The target was a bacterial SpoVG family protein.

Target sequence: MDWKVEIKKFYPFMLKMKNAILLGYADVVIDNLIEVRGIKLLKKDNGGVFILPPSVQTKEGTFSEVVKFVNLKLREKVRKTLSEYYKENYGNL

Starting antibody Fv (VH and VL, each numbered sequentially): VH: QVQLVQSGAEVKKPGSSVKVSCKASGYTFTTYAISWVRQAPGQGLEWIGGIILILNKLNYNAKFQGRVTITVDKSTTTAYMELSSLRSEDTAVYFCARSVAVLSPALLDVWGQGTTVTVSS VL: DIQMTQSPSSLSASVGDRVTITCKASQSIFPFLAWYQQKPGKAPKFLIYAADFLYSGVPDRFSGSGSGTDFTLTISSLQPEDFATYFCQQADSDSATFGQGTKLEIK

Structure prediction before any mutation:
Amino acid sequence: MDWKVEIKKFYPFMLKMKNAILLGYADVVIDNLIEVRGIKLLKKDNGGVFILPPSVQTKEGTFSEVVKFVNLKLREKVRKTLSEYYKENYGNL
Amino acid sequence: QVQLVQSGAEVKKPGSSVKVSCKASGYTFTTYAISWVRQAPGQGLEWIGGIILILNKLNYNAKFQGRVTITVDKSTTTAYMELSSLRSEDTAVYFCARSVAVLSPALLDVWGQGTTVTVSS
Amino acid sequence: DIQMTQSPSSLSASVGDRVTITCKASQSIFPFLAWYQQKPGKAPKFLIYAADFLYSGVPDRFSGSGSGTDFTLTISSLQPEDFATYFCQQADSDSATFGQGTKLEIK
């Protein structure tokens, strides 16, 4: 199955966090069916790029994901799409 | 140490312009965004606009569009904000501030001391 | 343009109290919300971006939460130095709009 992942909007930050750099957030549309808003794009200190789904902090102070990418191939498609977009638009920074 | 030092207080007549300077030191000036924020007496904070220096990208609050100009001089590591057509409601303390995020005008971690601008006839 | 409305406009509390301050956006801005503290005559201090970035040196009694349009700053055990005005900020990549502020007074 080959999904169409389209970036609706990207919010660049480049914010140094404890163990990673928050490169930005993205809103994506998958197969023209579902819009997922606020996906984080991060870079590990060792250079690896990964995504985190949108989440909220509960009243107990823990984080709860509001979207989960249960299909690993879809998650990889989203990650790759965002990583390539970031590299093309901000990669020489 | 990271520091932003602003120009001194100004008293202006309605209809005139003011240009406030913000001298940065202690970091690589061109890396981080600079924003301008004002606070009228007894009032809240109001974002005026900012510049993403690494992209040379300006962002203005629509309320100030057409009256405000943000510029930088990279050789002196100084940012400027000029507000024209001044009115009494522009009386405020004007702050410059540095973003902790390279690509966002928000998340303002280092602030200048503020510049009081008084507009009176 | 997005409007940021804080509530309450002021509140009084005692040392040791758990304090909650609310910020509401006129349209969804999740997760793009930051919190600041300002003491009289001083420039503001950046506290928290969203719930997952606590700025260096900010005590862990400060926490943020929220989703969609509704966001909360919580101080779990109020200290004397927390007496201040608190501002929320729409903190996306293009704008930095502030709420009107909440004044926290200590009884």
């Amino acid at each position: 199955m080959d999904w169409k992942v389209e970036i609706k909007k990207f919010y660049p930050f480049m914010l140094k966090m404890k163990n990673a750099i928050l490169l930005g957030y993205a809103d994506v549309v998958i197969d023209n069916l579902i819009e997922v808003r606020g996906i984080k794009l991060l870079k590990k200190d060792n250079g690896g790029v990964f995504i985190l789904p949108p989440s909220v902090q509960t009243k107990e102070g823990t984080f709860s994901e509001v979207v989960k990418f249960v299909n690993l191939k879809l998650r990889e498609k989203v990650r790759k799409t965002l990583s390539e977009y970031y590299k093309e638009n901000y990669g020489n920074l | 140490q990271v520091q932003l030092v602003q120009s001194g207080a100004e008293v202006k007549k309605p209809g005139s312009s003011v240009k406030v300077s913000c001298k940065a030191s202690g970091y690589t000036f061109t890396t981080y965004a600079i924003s301008w924020v004002r606070q009228a007496p007894g009032q809240g904070l109001e974002w005026i606009g900012g510049i993403i220096l690494i992209l040379n990208k300006l962002n203005y609050n629509a309320k100030f569009q057409g009256r405000v100009t943000i510029t930088v001089d990279k050789s002196t590591t100084t940012a400027y904000m000029e507000l024209s057509s001044l009115r009494s409601e522009d009386t405020a303390v004007y702050f410059c501030a540095r973003s902790v995020a390279v690509l966002s005008p928000a998340l303002l971690d280092v602030w200048g001391q503020g510049t009081t601008v008084t507009v009176s006839s | 343009d997005i409007q940021m409305t804080q509530s309450p406009s002021s509140l009084s509390a005692s040392v040791g109290d758990r304090v909650t301050i609310t910020c509401k956006a006129s349209q969804s801005i999740f997760p793009f919300l930051a919190w600041y503290q300002q003491k009289p005559g001083k420039a503001p201090k950046f506290l928290i971006y969203a719930a997952d970035f606590l700025y260096s040196g900010v005590p862990d009694r400060f926490s943020g939460s929220g989703s969609g349009t509704d966001f909360t700053l919580t101080i779990s055990s109020l200290q004397p130095e927390d007496f201040a005005t608190y501002f929320c900020q729409q903190a996306d990549s293009d704008s930095a709009t502030f709420g009107q502020g909440t004044k926290l007074e200590i009884k």

All the structures and binding outcomes described here came from a model, and none was measured.

## Mutant 1: VL S93L

VL S93L, in CDR-L3, was predicted to be strongly deleterious. The serine had rested against target Y11 and P12, and with leucine the antibody could not be placed reliably. There may have been too little room for a larger, branched side chain. The starting sequence remained the working design.

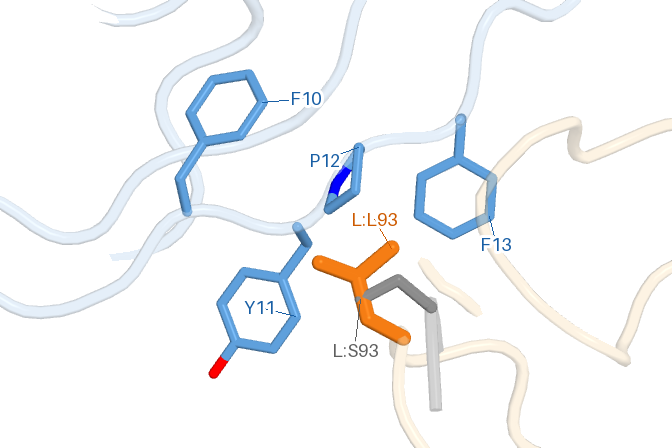
VL S93L overlaid on the earlier pose, with the old side chain in gray, the new one in orange and target F10, Y11, P12 and F13 in blue. Each close-up shows one of several predicted models, with close polar atoms joined by dashes; the text goes by what most predictions agree on, which may be fewer bonds.

## Mutant 2: VL F30Y

VL F30Y gave a large predicted loss and was dropped. The CDR-L1 phenylalanine had leaned on target V56, whereas the mutant had no convincing binding mode. Tyrosine adds only a hydroxyl, which may have been costly to bury beside a nonpolar residue.

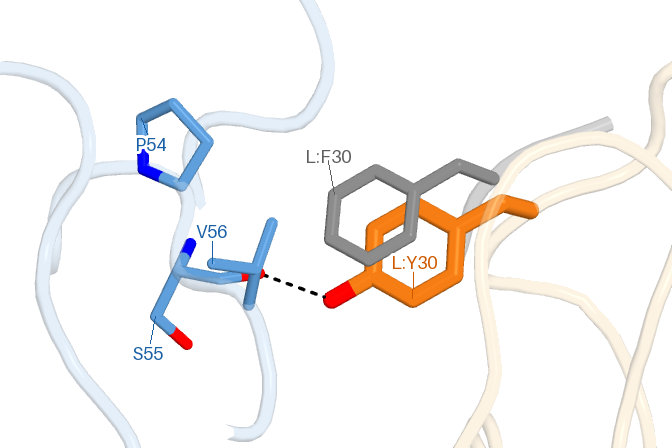
VL F30Y beside target P54, S55 and V56.

## Mutant 3: VH L55I

VH L55I made the antibody much less likely to bind, by the model. This CDR-H2 leucine had only grazed target L93, yet its isomer left the complex without a dependable pose. So slight a contact did not explain the result.

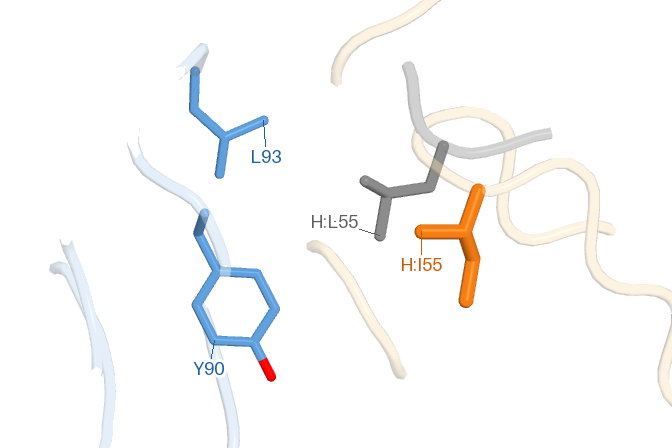
VH L55I near target Y90 and L93.

## Mutant 4: VH S104K

With VH S104K, the modelled interface deteriorated sharply. The CDR-H3 serine had sat against target F13, a ring surrounded by residues from both antibody chains. A long, charged lysine was probably hard to accommodate there, although the mutant's placement was too uncertain to show this.

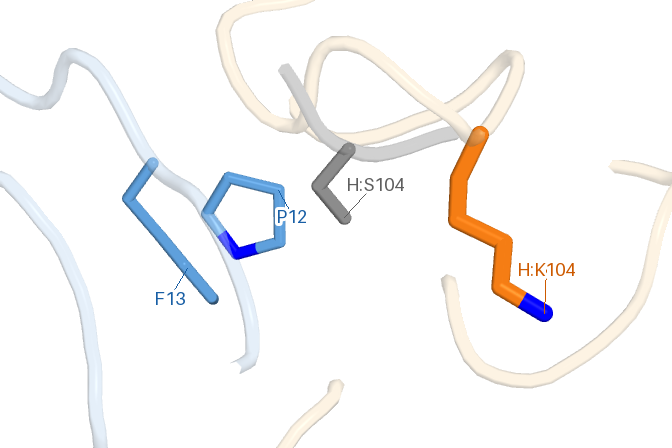
VH S104K next to target P12 and F13.

## Mutant 5: VH L103M

VH L103M was also predicted to be highly deleterious. This CDR-H3 leucine had contacted target P12, F13, M14, Y90 and L93, while its backbone hydrogen-bonded to that of F13. No reliable pose emerged with methionine, suggesting that leucine's branched shape mattered as well as its hydrophobicity.

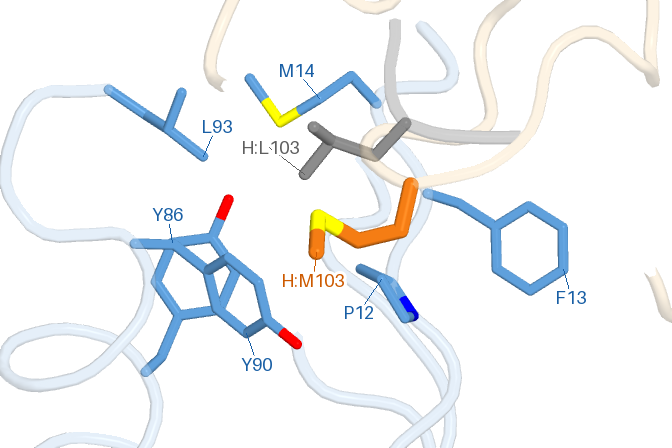
VH L103M among target P12, F13, M14, Y86, Y90 and L93.

## Mutant 6: VH I54L and VL D92G

Together, VH I54L and VL D92G produced a large predicted loss. VH I54 had touched target L93, and VL D92 had lain against target Y11, but the double mutant could not be positioned with confidence. Glycine may have loosened CDR-L3, though the effects of the two substitutions could not be separated.

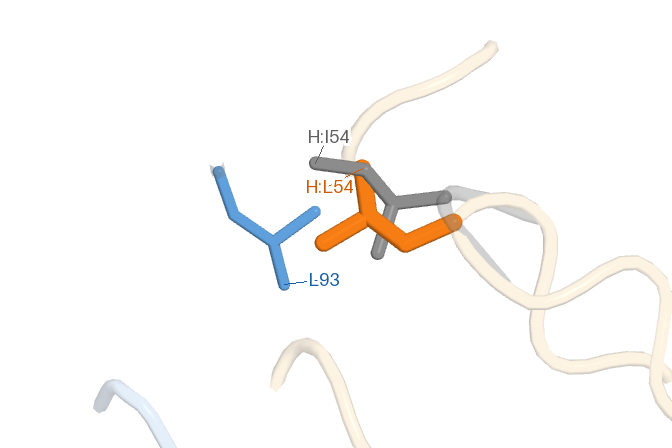
VH I54L overlaid on the earlier pose, beside target L93.

## Mutant 7: VH V100L and VL F53Y

The modelled interface became far worse with VH V100L and VL F53Y. Both original residues had met target L15, and VL F53 had also reached target M17. The mutant had no trustworthy pose. Extra bulk or an added hydroxyl could each have disturbed this nonpolar patch.

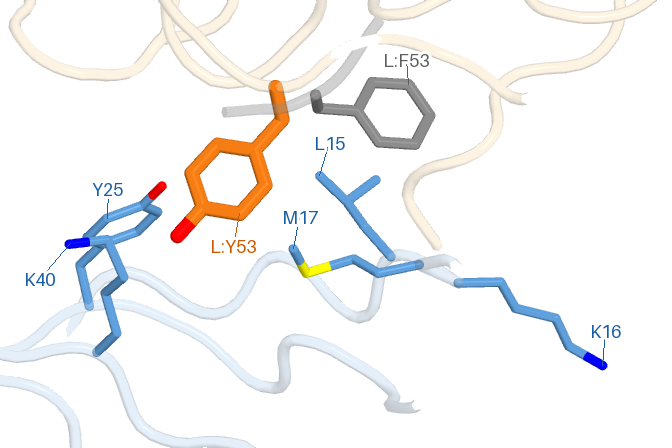
VL F53Y with target L15, K16, M17, Y25 and K40.

## Mutant 8: VH I54R and VL A91F

VH I54R with VL A91F was predicted to be deleterious, and neither was kept. In place of isoleucine's contact with target L93, the arginine lay against target Y90 and hydrogen-bonded to the backbone of target N89. VL A91 had brushed target F13, while the phenylalanine replacing it found no consistent partner.

The antibody also shifted. VH V102 and L103 lost their backbone hydrogen bonds to the target's F13–M14 segment. New ones joined VH V100 to target M14 and VH V102 to target P12, and VH Y32 came against target M14. This altered backbone pairing may have been less favorable than the original.

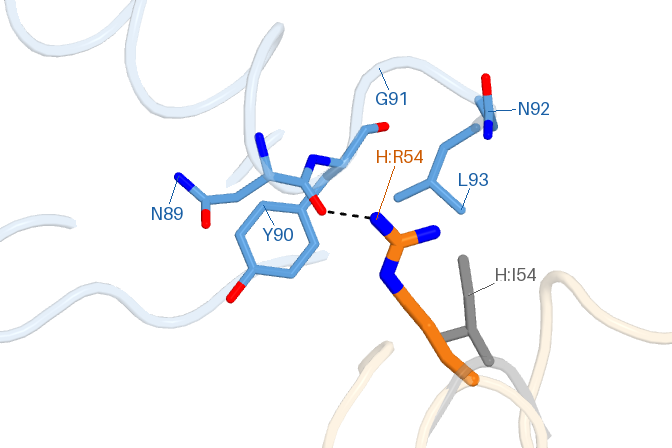
VH I54R with the old binder overlaid on the new pose, near target N89, Y90, G91, N92 and L93.

## Mutant 9: VL D52Q

VL D52Q left the antibody far less likely to bind, according to the model. The CDR-L2 aspartate had formed a salt bridge with target K40 and touched target F63. Neutral glutamine cannot supply that charge pairing, a plausible reason why no clear pose was found.

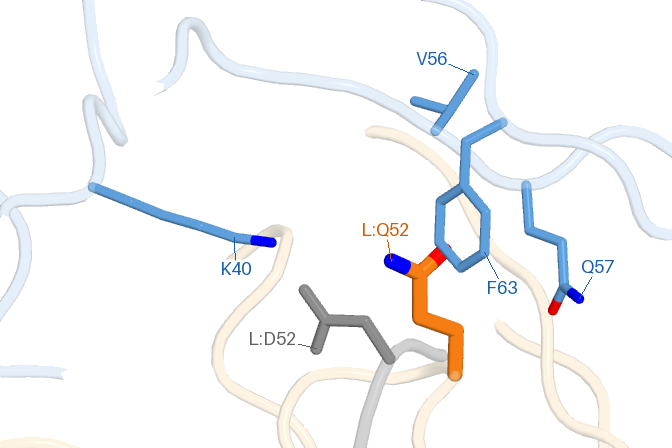
VL D52Q overlaid on the earlier pose, with target K40, V56, Q57 and F63.

## Mutant 10: VH V102K

VH V102K was predicted to be beneficial and entered the working design. Like valine, the lysine kept backbone hydrogen bonds to target F13 and M14 and rested on M14. Its hydrocarbon stem could plausibly do that packing while the charged tip stayed in water.

Elsewhere, VH L55 replaced VH L103 against target Y90, and VL Y49 gained a hydrogen bond to target Y25. The unchanged local contacts did not by themselves explain the gain.

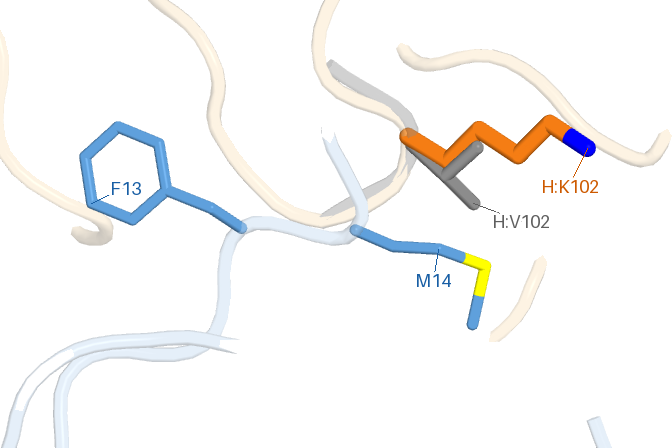
VH V102K alongside target F13 and M14.

## Mutant 11: VH A101F and VL A91R

Adding VH A101F and VL A91R to the new working design caused a large predicted loss. VH A101 had nestled against target F13 and L15, and VL A91 had just reached target F13. The mutant's placement was unreliable, perhaps because one or both large side chains crowded that ring.

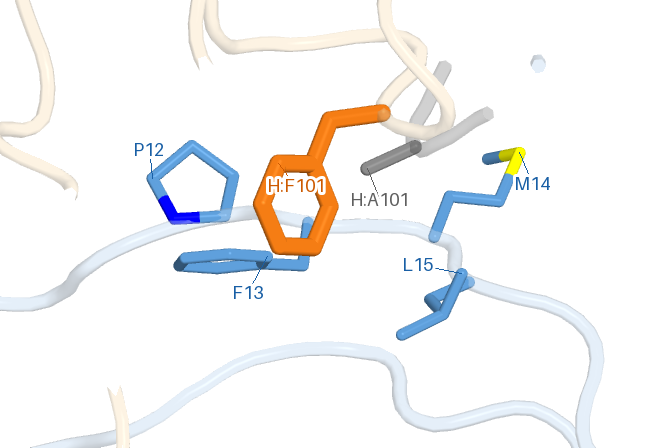
VH A101F overlaid on the earlier pose, with target P12, F13, M14 and L15.

## Mutant 12: VL D92L

VL D92L was predicted to be strongly deleterious in this working design. The aspartate had skimmed target Y11 and F13, and leucine settled against Y11. However, VL Y49 lost its hydrogen bond to target Y25, VL A51 left target Q57, and VL F53 left target L15. The local packing seemed to come at the expense of other VL contacts.

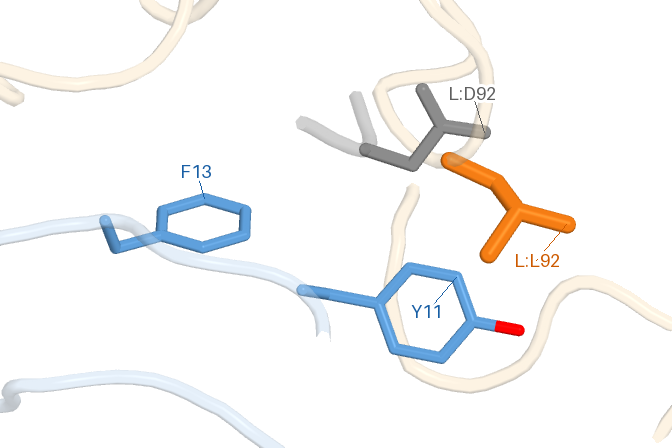
VL D92L beside target Y11 and F13.

## Mutant 13: VL F32M

The modelled interface improved with VL F32M, which was carried forward. The CDR-L1 phenylalanine had contacted target Y11, F13 and Y25. Methionine kept the latter two and reached target L15.

VL F30 picked up target Y11 and Y25, and VH L103 regained target Y90, although VL Y49 lost its contacts with target F13 and Y25, including the hydrogen bond. A flexible side chain may have fitted among the target's aromatic residues more easily than a rigid ring.

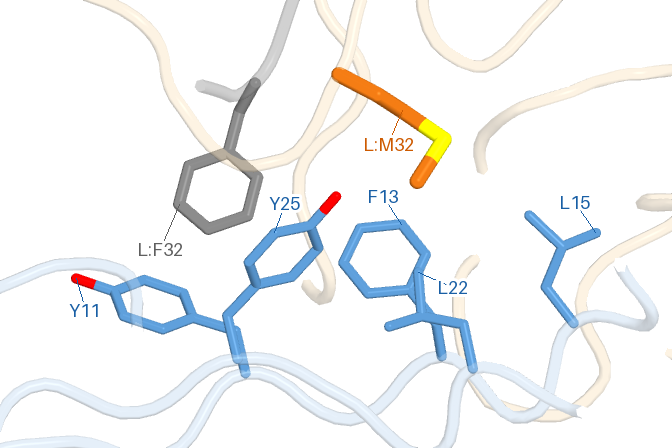
VL F32M among target Y11, F13, L15, L22 and Y25.

## Mutant 14: VH I54L and VL D92L

Pairing VH I54L with VL D92L brought a predicted gain, and both joined the working design. VH L54 kept the contact with target L93 and added target M14. VL L92 pressed against target Y11 and F13, which aspartate had scarcely reached. VH L103 also gained target Y86 and VL F30 gained target R37, while VL S93 left target Y11 and P12.

Both substitutions had appeared in earlier predicted losses. VL M32 may have made room for the leucine at VL 92, or the two new leucines may have cooperated, so neither could be credited alone.

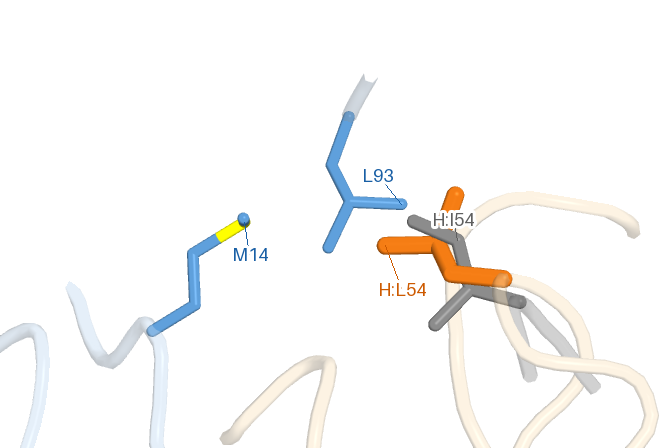
VH I54L next to target M14 and L93.

## Mutant 15: VH K102W and VL F53M

VH K102W with VL F53M made binding much less likely, by the model, and the pair was discarded. VH K102 had paired with the backbone of target F13 and M14, and VL F53 had rested on target M17. Without a credible mutant pose, it was unclear whether the bulky tryptophan, the lost phenyl ring or both were responsible.

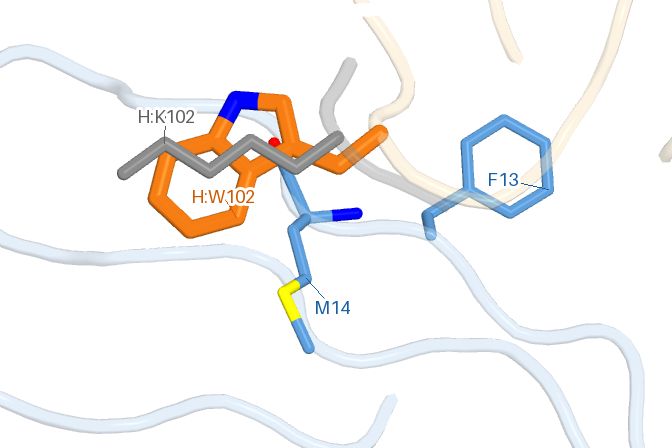
VH K102W beside target F13 and M14.

## What the predictions favored

The best design carried VH I54L and V102K with VL F32M and D92L. It had a confidently modelled interface and showed a large predicted gain over the start.

Final sequence: VH: QVQLVQSGAEVKKPGSSVKVSCKASGYTFTTYAISWVRQAPGQGLEWIGGIILLLNKLNYNAKFQGRVTITVDKSTTTAYMELSSLRSEDTAVYFCARSVAKLSPALLDVWGQGTTVTVSS VL: DIQMTQSPSSLSASVGDRVTITCKASQSIFPMLAWYQQKPGKAPKFLIYAADFLYSGVPDRFSGSGSGTDFTLTISSLQPEDFATYFCQQALSDSATFGQGTKLEIK

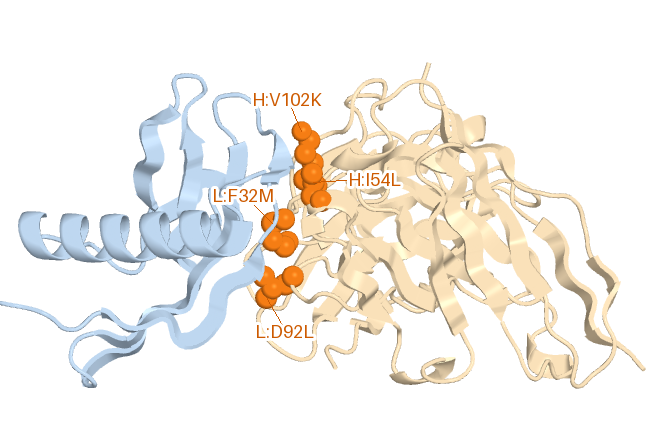
The final complex, with the target in pale blue, the binder in pale orange and side chains that differ from the start as orange spheres.

The predictions favored a CDR-H3 that paired its backbone with target F13 and M14 through VH 102 and 103. Lysine suited VH 102, leucine at VH 103 reached across to target Y86, Y90 and L93, and small residues at VH 101 and 104 appeared to leave room for target F13.

Around this core, the model preferred nonpolar packing: VH L54 on target M14 and L93, VH L55 on target Y90, VL F30 and M32 on target Y25, and VL F53 on target M17. Leucine at VL 92 covered target Y11 and F13, but was favored only in the design that also had VL M32 and VH L54.

The predictions argued against adding bulk at the small residues around target F13, shifting the backbone pairing, or removing the charge of VL D52 while it paired with target K40, a salt bridge absent from the final interface. They also disfavored treating similar side chains as interchangeable, since VH L55I, VH L103M and VL F30Y each brought a large predicted loss.